Client: My target is bacterial citrate lyase subunit beta: MVKAGIDVIRLPKVETAEMMTELVNLVEEAEKEFGREVGSTRVMAAIESALGVVNAYGIASSTDRMMGIALSAEDYTTDMKTHRYPDGAELQYARNAILHAARAAGVSAFDTVFTNMDDPDGFYRETEYIHQLGFDGKSLVNPRQIEMVNSVFEPTEKEIVNAQT

My starting minibinder is: RVILDPPDGDRDVDLTDPDALFELEYIPGSDLVIAFVDRLPDGSLLFAYRDRDDPNRIRYERV

Co-folded model of the target and the binder:
């Protein structure tokens, strides 16, 4: 499981800091068994429930191996007894809670997949929105989305000038 | 929990195919290999990740 070529292990359905601590123990045992540097494999948590959102900071700060936390909206909306909608109102709290937890813990925040392949403008607008909020990355399902994410996250002349002041 | 099954079983996914379906955590400018993990019905684990040596390929490995 800790094989050459993998830098980060993403655990699904994380609801507690203990789940991350248990994963880290298994990763450490694997590092020792395969002769890898202890601590070299990082982890991230996918949050897919109301409980996970409520516990997001505890999860994000549970281990020094944490690289980031992600929203996984499909199961999250099921847990919340709602659906995905184009304006994303159903995800507003989860996105902000995960973002704040990630920033407070000093780790990266990742937004959920966008699965409507017939709506590239919707993908672009959602990606702009989460970039404006401060997300570091996004879960993708199709190669055409890669170029679109890169174009949104590319720094503009204004962003470069502001960072220099 | 969306690890998409590769077409025809255990074949890797080719990112140069514009219709390819996969699941990938993406950070612009990063070359980190992030593996999605899911437990299959038979109790084995499925790892899905972008190949470091062939970045146009998503690999699926069962453990």
């Amino acid at each position: 499981m800790v094989k050459a070529g993998i830098d980060v292990i993403r655990l699904p359905k994380v609801e507690t800091a203990e789940m991350m601590t248990e994963l880290v123990n298994l990763v450490e045992e694997a590092e020792k068994e395969f002769g890898r540097e202890v601590g070299s494999t990082r982890v991230m948590a996918a949050i897919e429930s109301a409980l996970g959102v409520v516990n997001a900071y505890g999860i994000a700060s549970s281990t020094d191996r944490m690289m980031g936390i992600a929203l996984s909206a499909e199961d999250y909306t099921t847990d919340m007894k709602t659906h995905r909608y184009p304006d994303g109102a159903e995800l507003q709290y989860a996105r902000n809670a995960i973002l704040h937890a990630a920033r407070a813990a000093g780790v990266s925040a990742f937004d959920t997949v966008f699965t409507n392949m017939d709506d590239p403008d919707g993908f672009y607008r959602e990606t702009e929105y989460i970039h404006q909020l401060g997300f570091d990355g996004k879960s993708l399902v199709n190669p055409r989305q890669i170029e679109m994410v890169n174009s949104v996250f590319e720094p503009t002349e204004k962003e470069i000038v502001n960072a220099q002041t | 929990r969306v690890i998409l099954d590769p077409p025809d079983g255990d074949r890797d996914v080719d990112l140069t195919d514009p219709d390819a379906l996969f699941e990938l955590e993406y950070i612009p400018g990063s070359d980190l290999v992030i593996a999605f993990v899911d437990r299959l019905p038979d109790g084995s684990l499925l790892f899905a990740y972008r190949d470091r040596d062939d970045p146009n390929r998503i690999r699926y490995e069962r453990v």

Consultant: Every structure and binding effect we discuss is a computed prediction rather than a measurement.

Client: As a first step, is the binder's D19A/Y49E variant worth synthesizing for tighter binding?

Consultant: No, it is predicted to bind worse. D19A removes a salt bridge to the target's R144, and Y49E puts a charge where a ring lay against the target's I6. Either could hurt, but the variant has no reliable pose to inspect. The starting design remains the current lead.

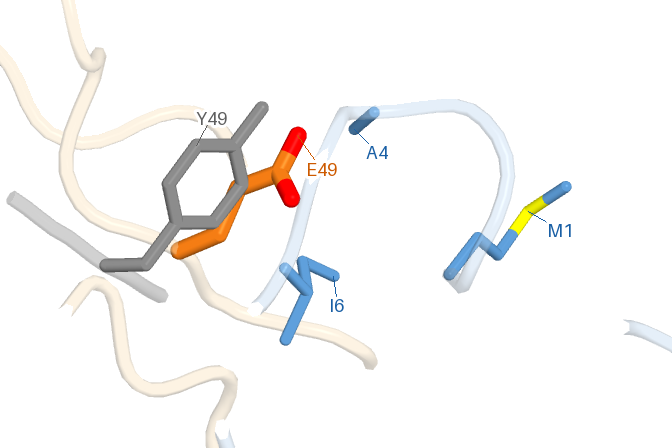
Y49E near the target's M1, A4 and I6, with the old side chain gray, the new one orange and target residues blue. The close-ups each come from a single predicted structure, whose polar contacts are dashed; the text counts only contacts that most of the models share.

Client: Is it true that L24F/E25M/F36D would leave binding unaffected?

Consultant: No, predicted binding rises sharply. F24 keeps the backbone hydrogen bond to the target's L140 and adds packing against L140, N142, P143 and I146. M25 gives up glutamate's polar bonds but still lies against the target's R10, M44 and F110. The binder's D36 and E23 now form salt bridges with R10, though its D19 loses the bridge to R144. Better nonpolar packing with R10 still paired may explain the gain. This becomes the current lead.

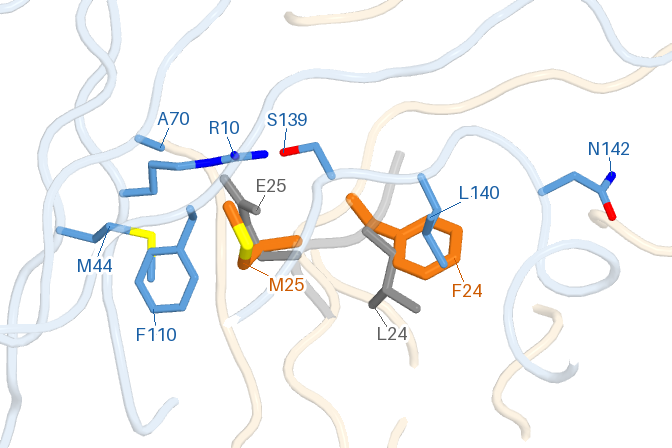
E25M and L24F with the target's R10, M44, F110 and L140.

Client: Is L15M/P18T/F47W something I'd regret ordering, binding-wise?

Consultant: Not really; predicted binding is about the same. M15 still rests on the target's P143 but loses a backbone hydrogen bond to N142. Binder position 18 stays peripheral, and W47 meets the target's M1 and I9 as phenylalanine did. Gains and losses elsewhere may cancel, and the lead stays.

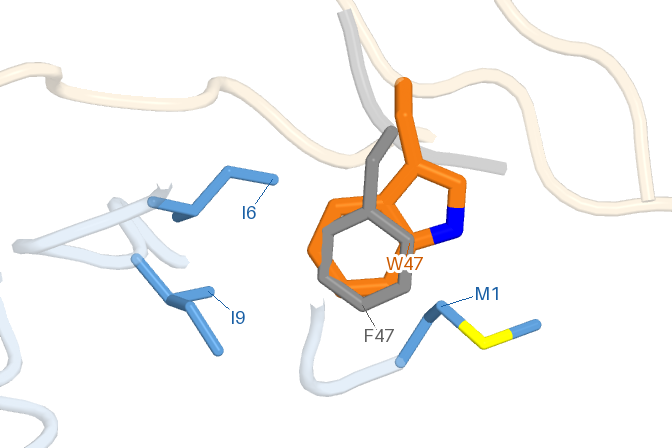
F47W beside the target's M1, I6 and I9.

Client: Would D17R/F22T/F24Y be worth making?

Consultant: No, it probably binds worse in the predictions. R17 makes no lasting contact, and T22 preserves the backbone bond to the target's V141. Y24 stays on the target's L140 but loses N142, P143 and I146, so its hydroxyl may fit this largely nonpolar patch poorly. The lead is unchanged.

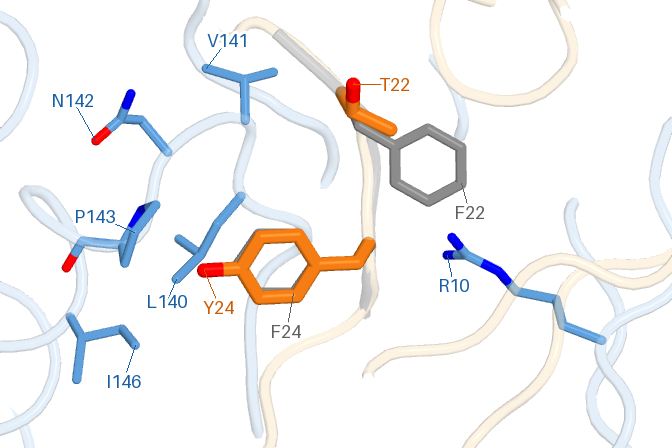
F24Y and F22T near the target's L140, V141, P143 and I146.

Client: Would L21P/F24L/D36I leave binding as it is?

Consultant: No, predicted binding drops steeply, and no dependable pose emerges. The mutations remove the ring at binder position 24 and D36's salt bridge to the target's R10, while proline may constrain the loop that touches the target's V141. I can't separate those effects. We keep the lead.

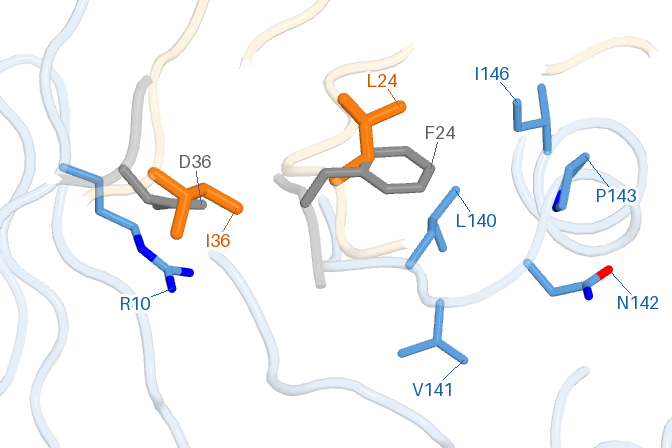
F24L and D36I with the target's R10, L140 and I146.

Client: Would I regret ordering E23Q/M25H/R39N?

Consultant: Probably; modelled binding gets worse. Neutral Q23 loses the salt bridge to the target's R10. H25 gains a hydrogen bond to the target's S139 but leaves M44, and binder position 39 had little contact to lose. The new bond apparently doesn't repay the lost charge pairing and packing, so the lead holds.

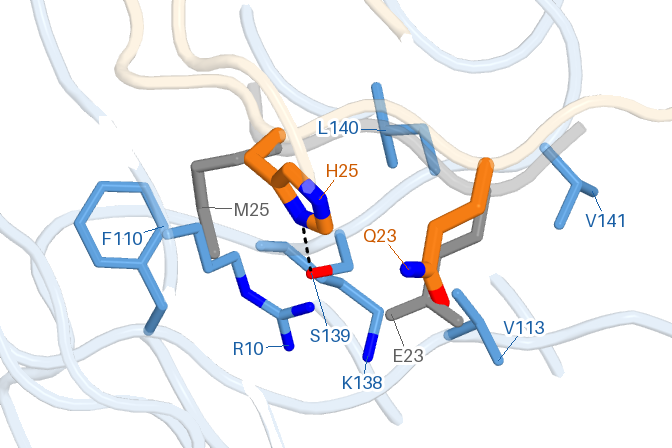
M25H and E23Q among the target's R10, F110, V113 and S139.

Client: Is D17S/E23V/M25Q worth synthesizing?

Consultant: No, expect weaker binding. S17 only grazes the target's N142, as aspartate did. V23 cannot pair with the target's R10, and Q25 hydrogen-bonds to R10 and S139 but abandons M44 and F110. As in the previous step, binder positions 23 and 25 change together, so their costs can't be told apart. The lead stays.

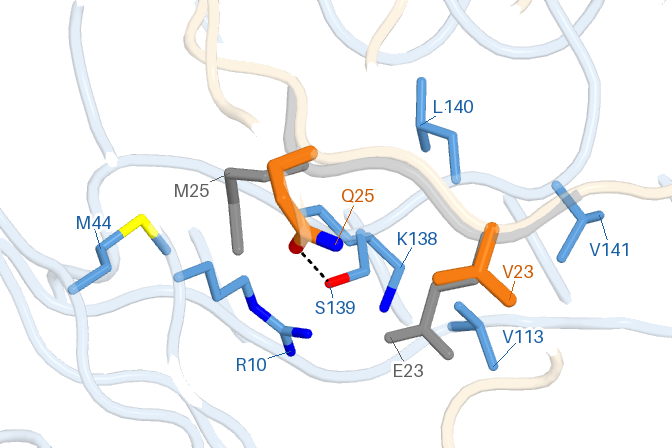
M25Q and E23V near the target's R10, M44, V113 and S139.

Client: Is it true that R39A/R52Y/E61D makes no difference to binding?

Consultant: No, predicted binding falls a long way. Y52 loses arginine's salt bridge to the target's D7 and finds no replacement. The binder's R39 and E61 only brushed the target, which makes that bridge the likeliest cause, though the contacts may not explain so large a drop. We stay with the lead.

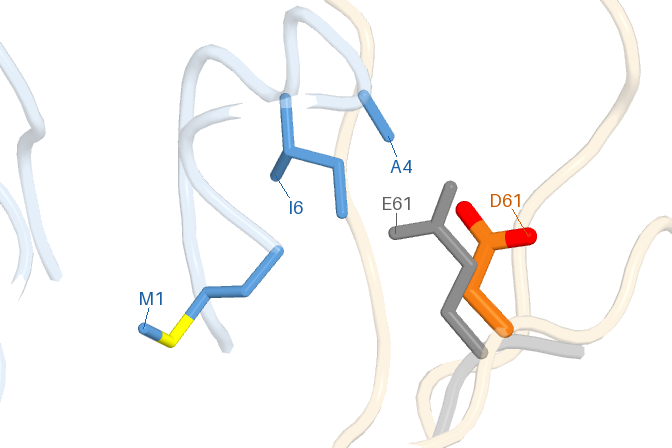
E61D near the target's M1, A4 and I6.

Client: Is A20V/L21Q/F47L an order I'd regret?

Consultant: No, it improves predicted binding. V20 retains the backbone hydrogen bond to the target's N142. Q21 still lies against the target's V141 and adds a hydrogen bond to the backbone of T115, which leucine's side chain cannot make. L47 has less target contact than phenylalanine had. The added bond is a plausible source of the gain, though no variant isolates it. This is now the current lead.

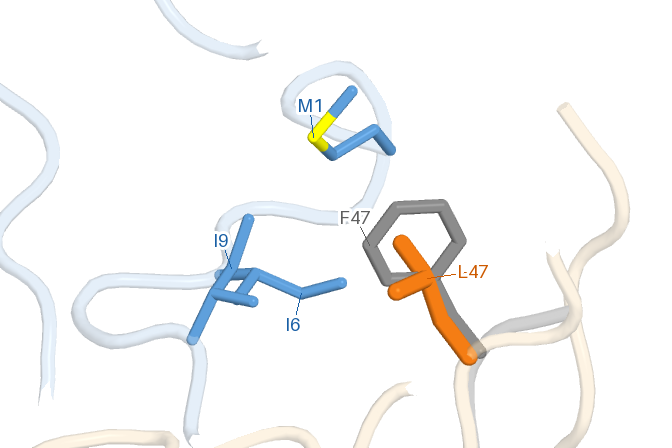
F47L beside the target's M1, I6 and I9.

Client: If I want tighter binding, should I make Q21K/A35M?

Consultant: No, it is predicted to bind far worse. K21 keeps glutamine's contacts with the target's T115 and V141. M35 reaches the target's M1 and I9, but the binder's I34 loses the target's M44, and its V37 loses I9 and L11. I infer that the larger side chain crowds the paired strands, although lysine's charge could also matter. The lead is unchanged.

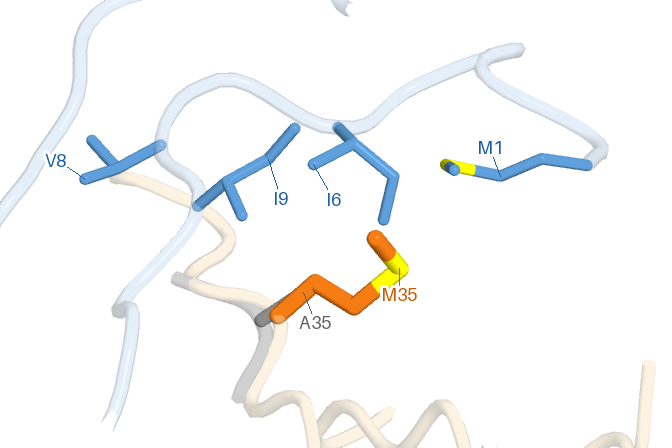
A35M against the target's M1, I6, V8 and I9.

Client: Would binding be unaffected by F22P/F24H/Y49W?

Consultant: No, it drops in the predictions. P22 has no amide hydrogen to donate and loses the backbone bond to the target's V141. H24, more polar than phenylalanine, packs only against the target's L140, while W49 still covers the target's I6. That points toward binder positions 22 and 24. The lead stands.

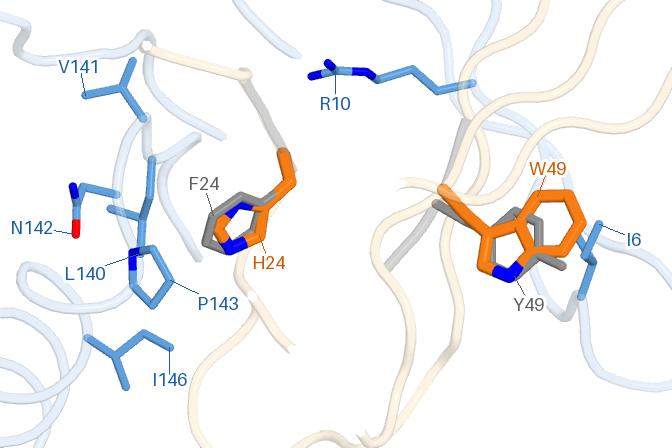
F24H and Y49W with the target's I6, L140, P143 and I146.

Client: Might I regret ordering L15F/Y26V?

Consultant: Probably; predicted binding weakens. F15 adds contacts with the target's N142 and R144. V26, however, loses tyrosine's backbone bond to the target's K138, its packing on V149 and N150, and its hydrogen bond to N150. Valine seems too short to span from the target's strand to its helix. We keep the lead.

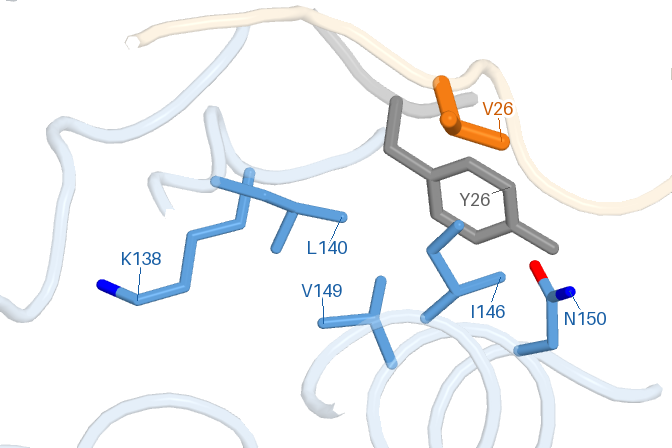
Y26V near the target's K138, L140, I146, V149 and N150.

Client: Is F24V/L32I a variant worth making?

Consultant: No, modelled binding is much worse. I32 touches the target's D7 and M67 just as leucine did. V24 keeps its backbone bond to the target's L140 but loses all the ring's packing, which suggests that strand pairing needs a side chain filling the adjacent patch. The lead stays.

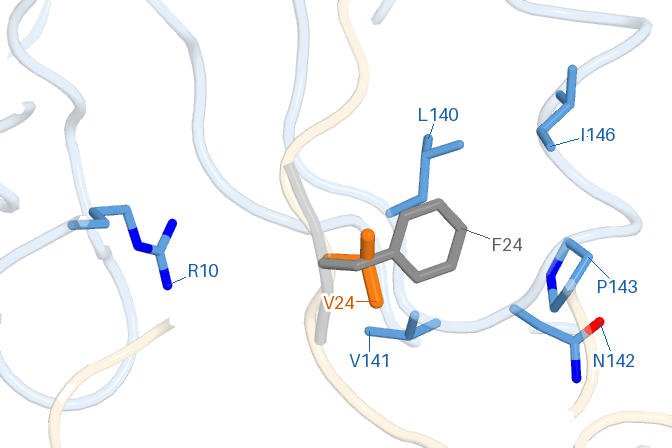
F24V beside the target's L140, N142, P143 and I146.

Client: Is it true that E23K/P28N/V63I leaves binding alone?

Consultant: No, predicted binding drops sharply. K23 puts a positive charge beside the target's R10, likely turning attraction into repulsion despite a new hydrogen bond to S72. N28 gains a hydrogen bond to the backbone of the target's F153 but leaves V149, and I63 still touches the target's M1. The charge reversal is my main suspect. The lead holds.

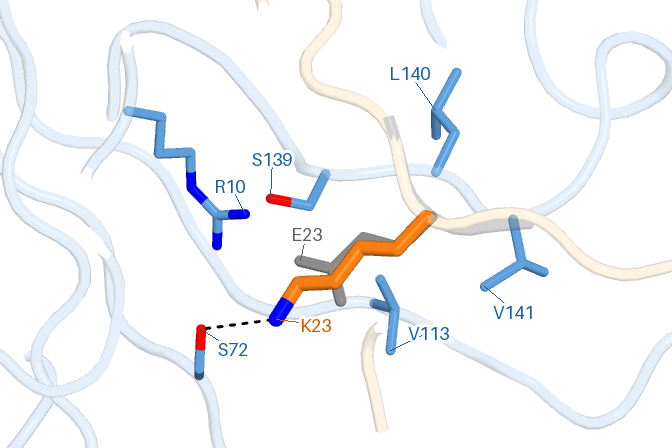
E23K near the target's R10, S72, V113 and S139.

Client: Would I be sorry I ordered E23L/Y26E?

Consultant: Probably; expected binding is far worse. L23 loses the salt bridge to the target's R10 and the hydrogen bond to S139. E26 preserves the bonds to the target's K138 and N150 but no longer covers I146 and V149. Hydrocarbon now faces a charge and a charge faces hydrocarbon, a likely mismatch at both sites. The lead is unchanged.

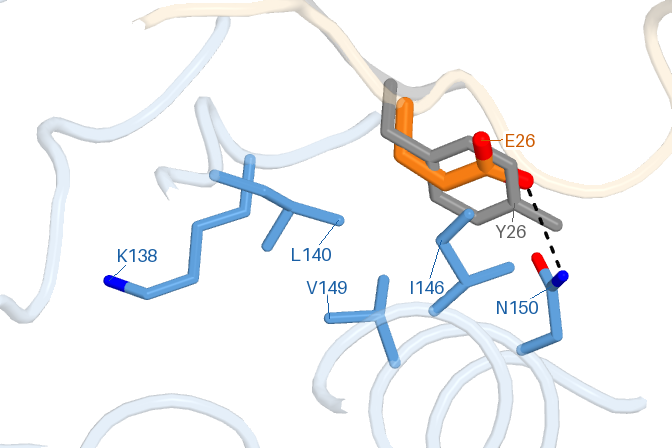
Y26E with the target's K138, L140, I146, V149 and N150.

Client: Is V2P/R39V worth synthesizing for tighter binding?

Consultant: Yes, likely worth it; predicted binding improves. V39 settles against the target's L26, where arginine had no stable contact, and a compact nonpolar side chain plausibly suits that leucine. Binder position 2 stays off the target, though proline could help indirectly by stiffening the chain. This becomes the current lead.

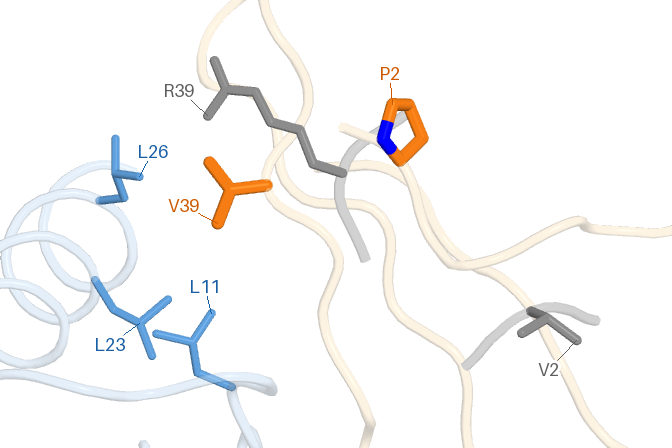
R39V and V2P, shown with the target's L11, L23 and L26.

Client: Which design is best overall?

Consultant: That one, which carries L24F/E25M/F36D, A20V/L21Q/F47L and V2P/R39V. It is predicted to bind far better than the start, with a confidently modelled interface.

Its sequence is: RPILDPPDGDRDVDLTDPDVQFEFMYIPGSDLVIADVDVLPDGSLLLAYRDRDDPNRIRYERV

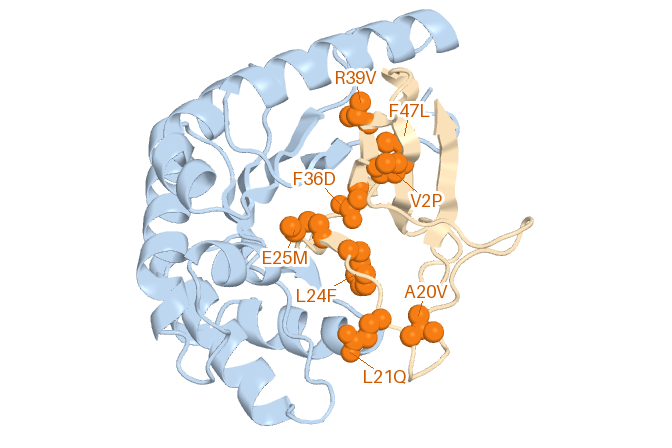
The whole final complex, with the target pale blue, the binder pale orange and side chains that differ from the start as orange spheres.

Client: So what does this target want from a binder?

Consultant: The predictions favor backbone pairing along both sides of the site. Binder residues 22, 24 and 26 bond to the target's V141, L140 and K138, while 33, 35 and 37 bond along the target's D7 to R10.

On that frame, they favor phenylalanine at binder position 24 over the target's L140, P143 and I146, tyrosine at 26 reaching V149 and N150, and methionine at 25 on M44 and F110. They also favor the binder's acidic E23 and D36 around the target's R10, and the binder's R52 opposite D7. At the edges, the binder's Q21 offers a hydrogen bond to the target's T115, and its V39 a nonpolar contact with L26.

Since the mutations come in groups, each preference is an inference. With that caution, the predictions argue against smaller or more polar residues at binder positions 24 and 26, polar replacements for methionine at 25, losing or reversing the charge at 23, bulk at 35, and proline at 21 or 22.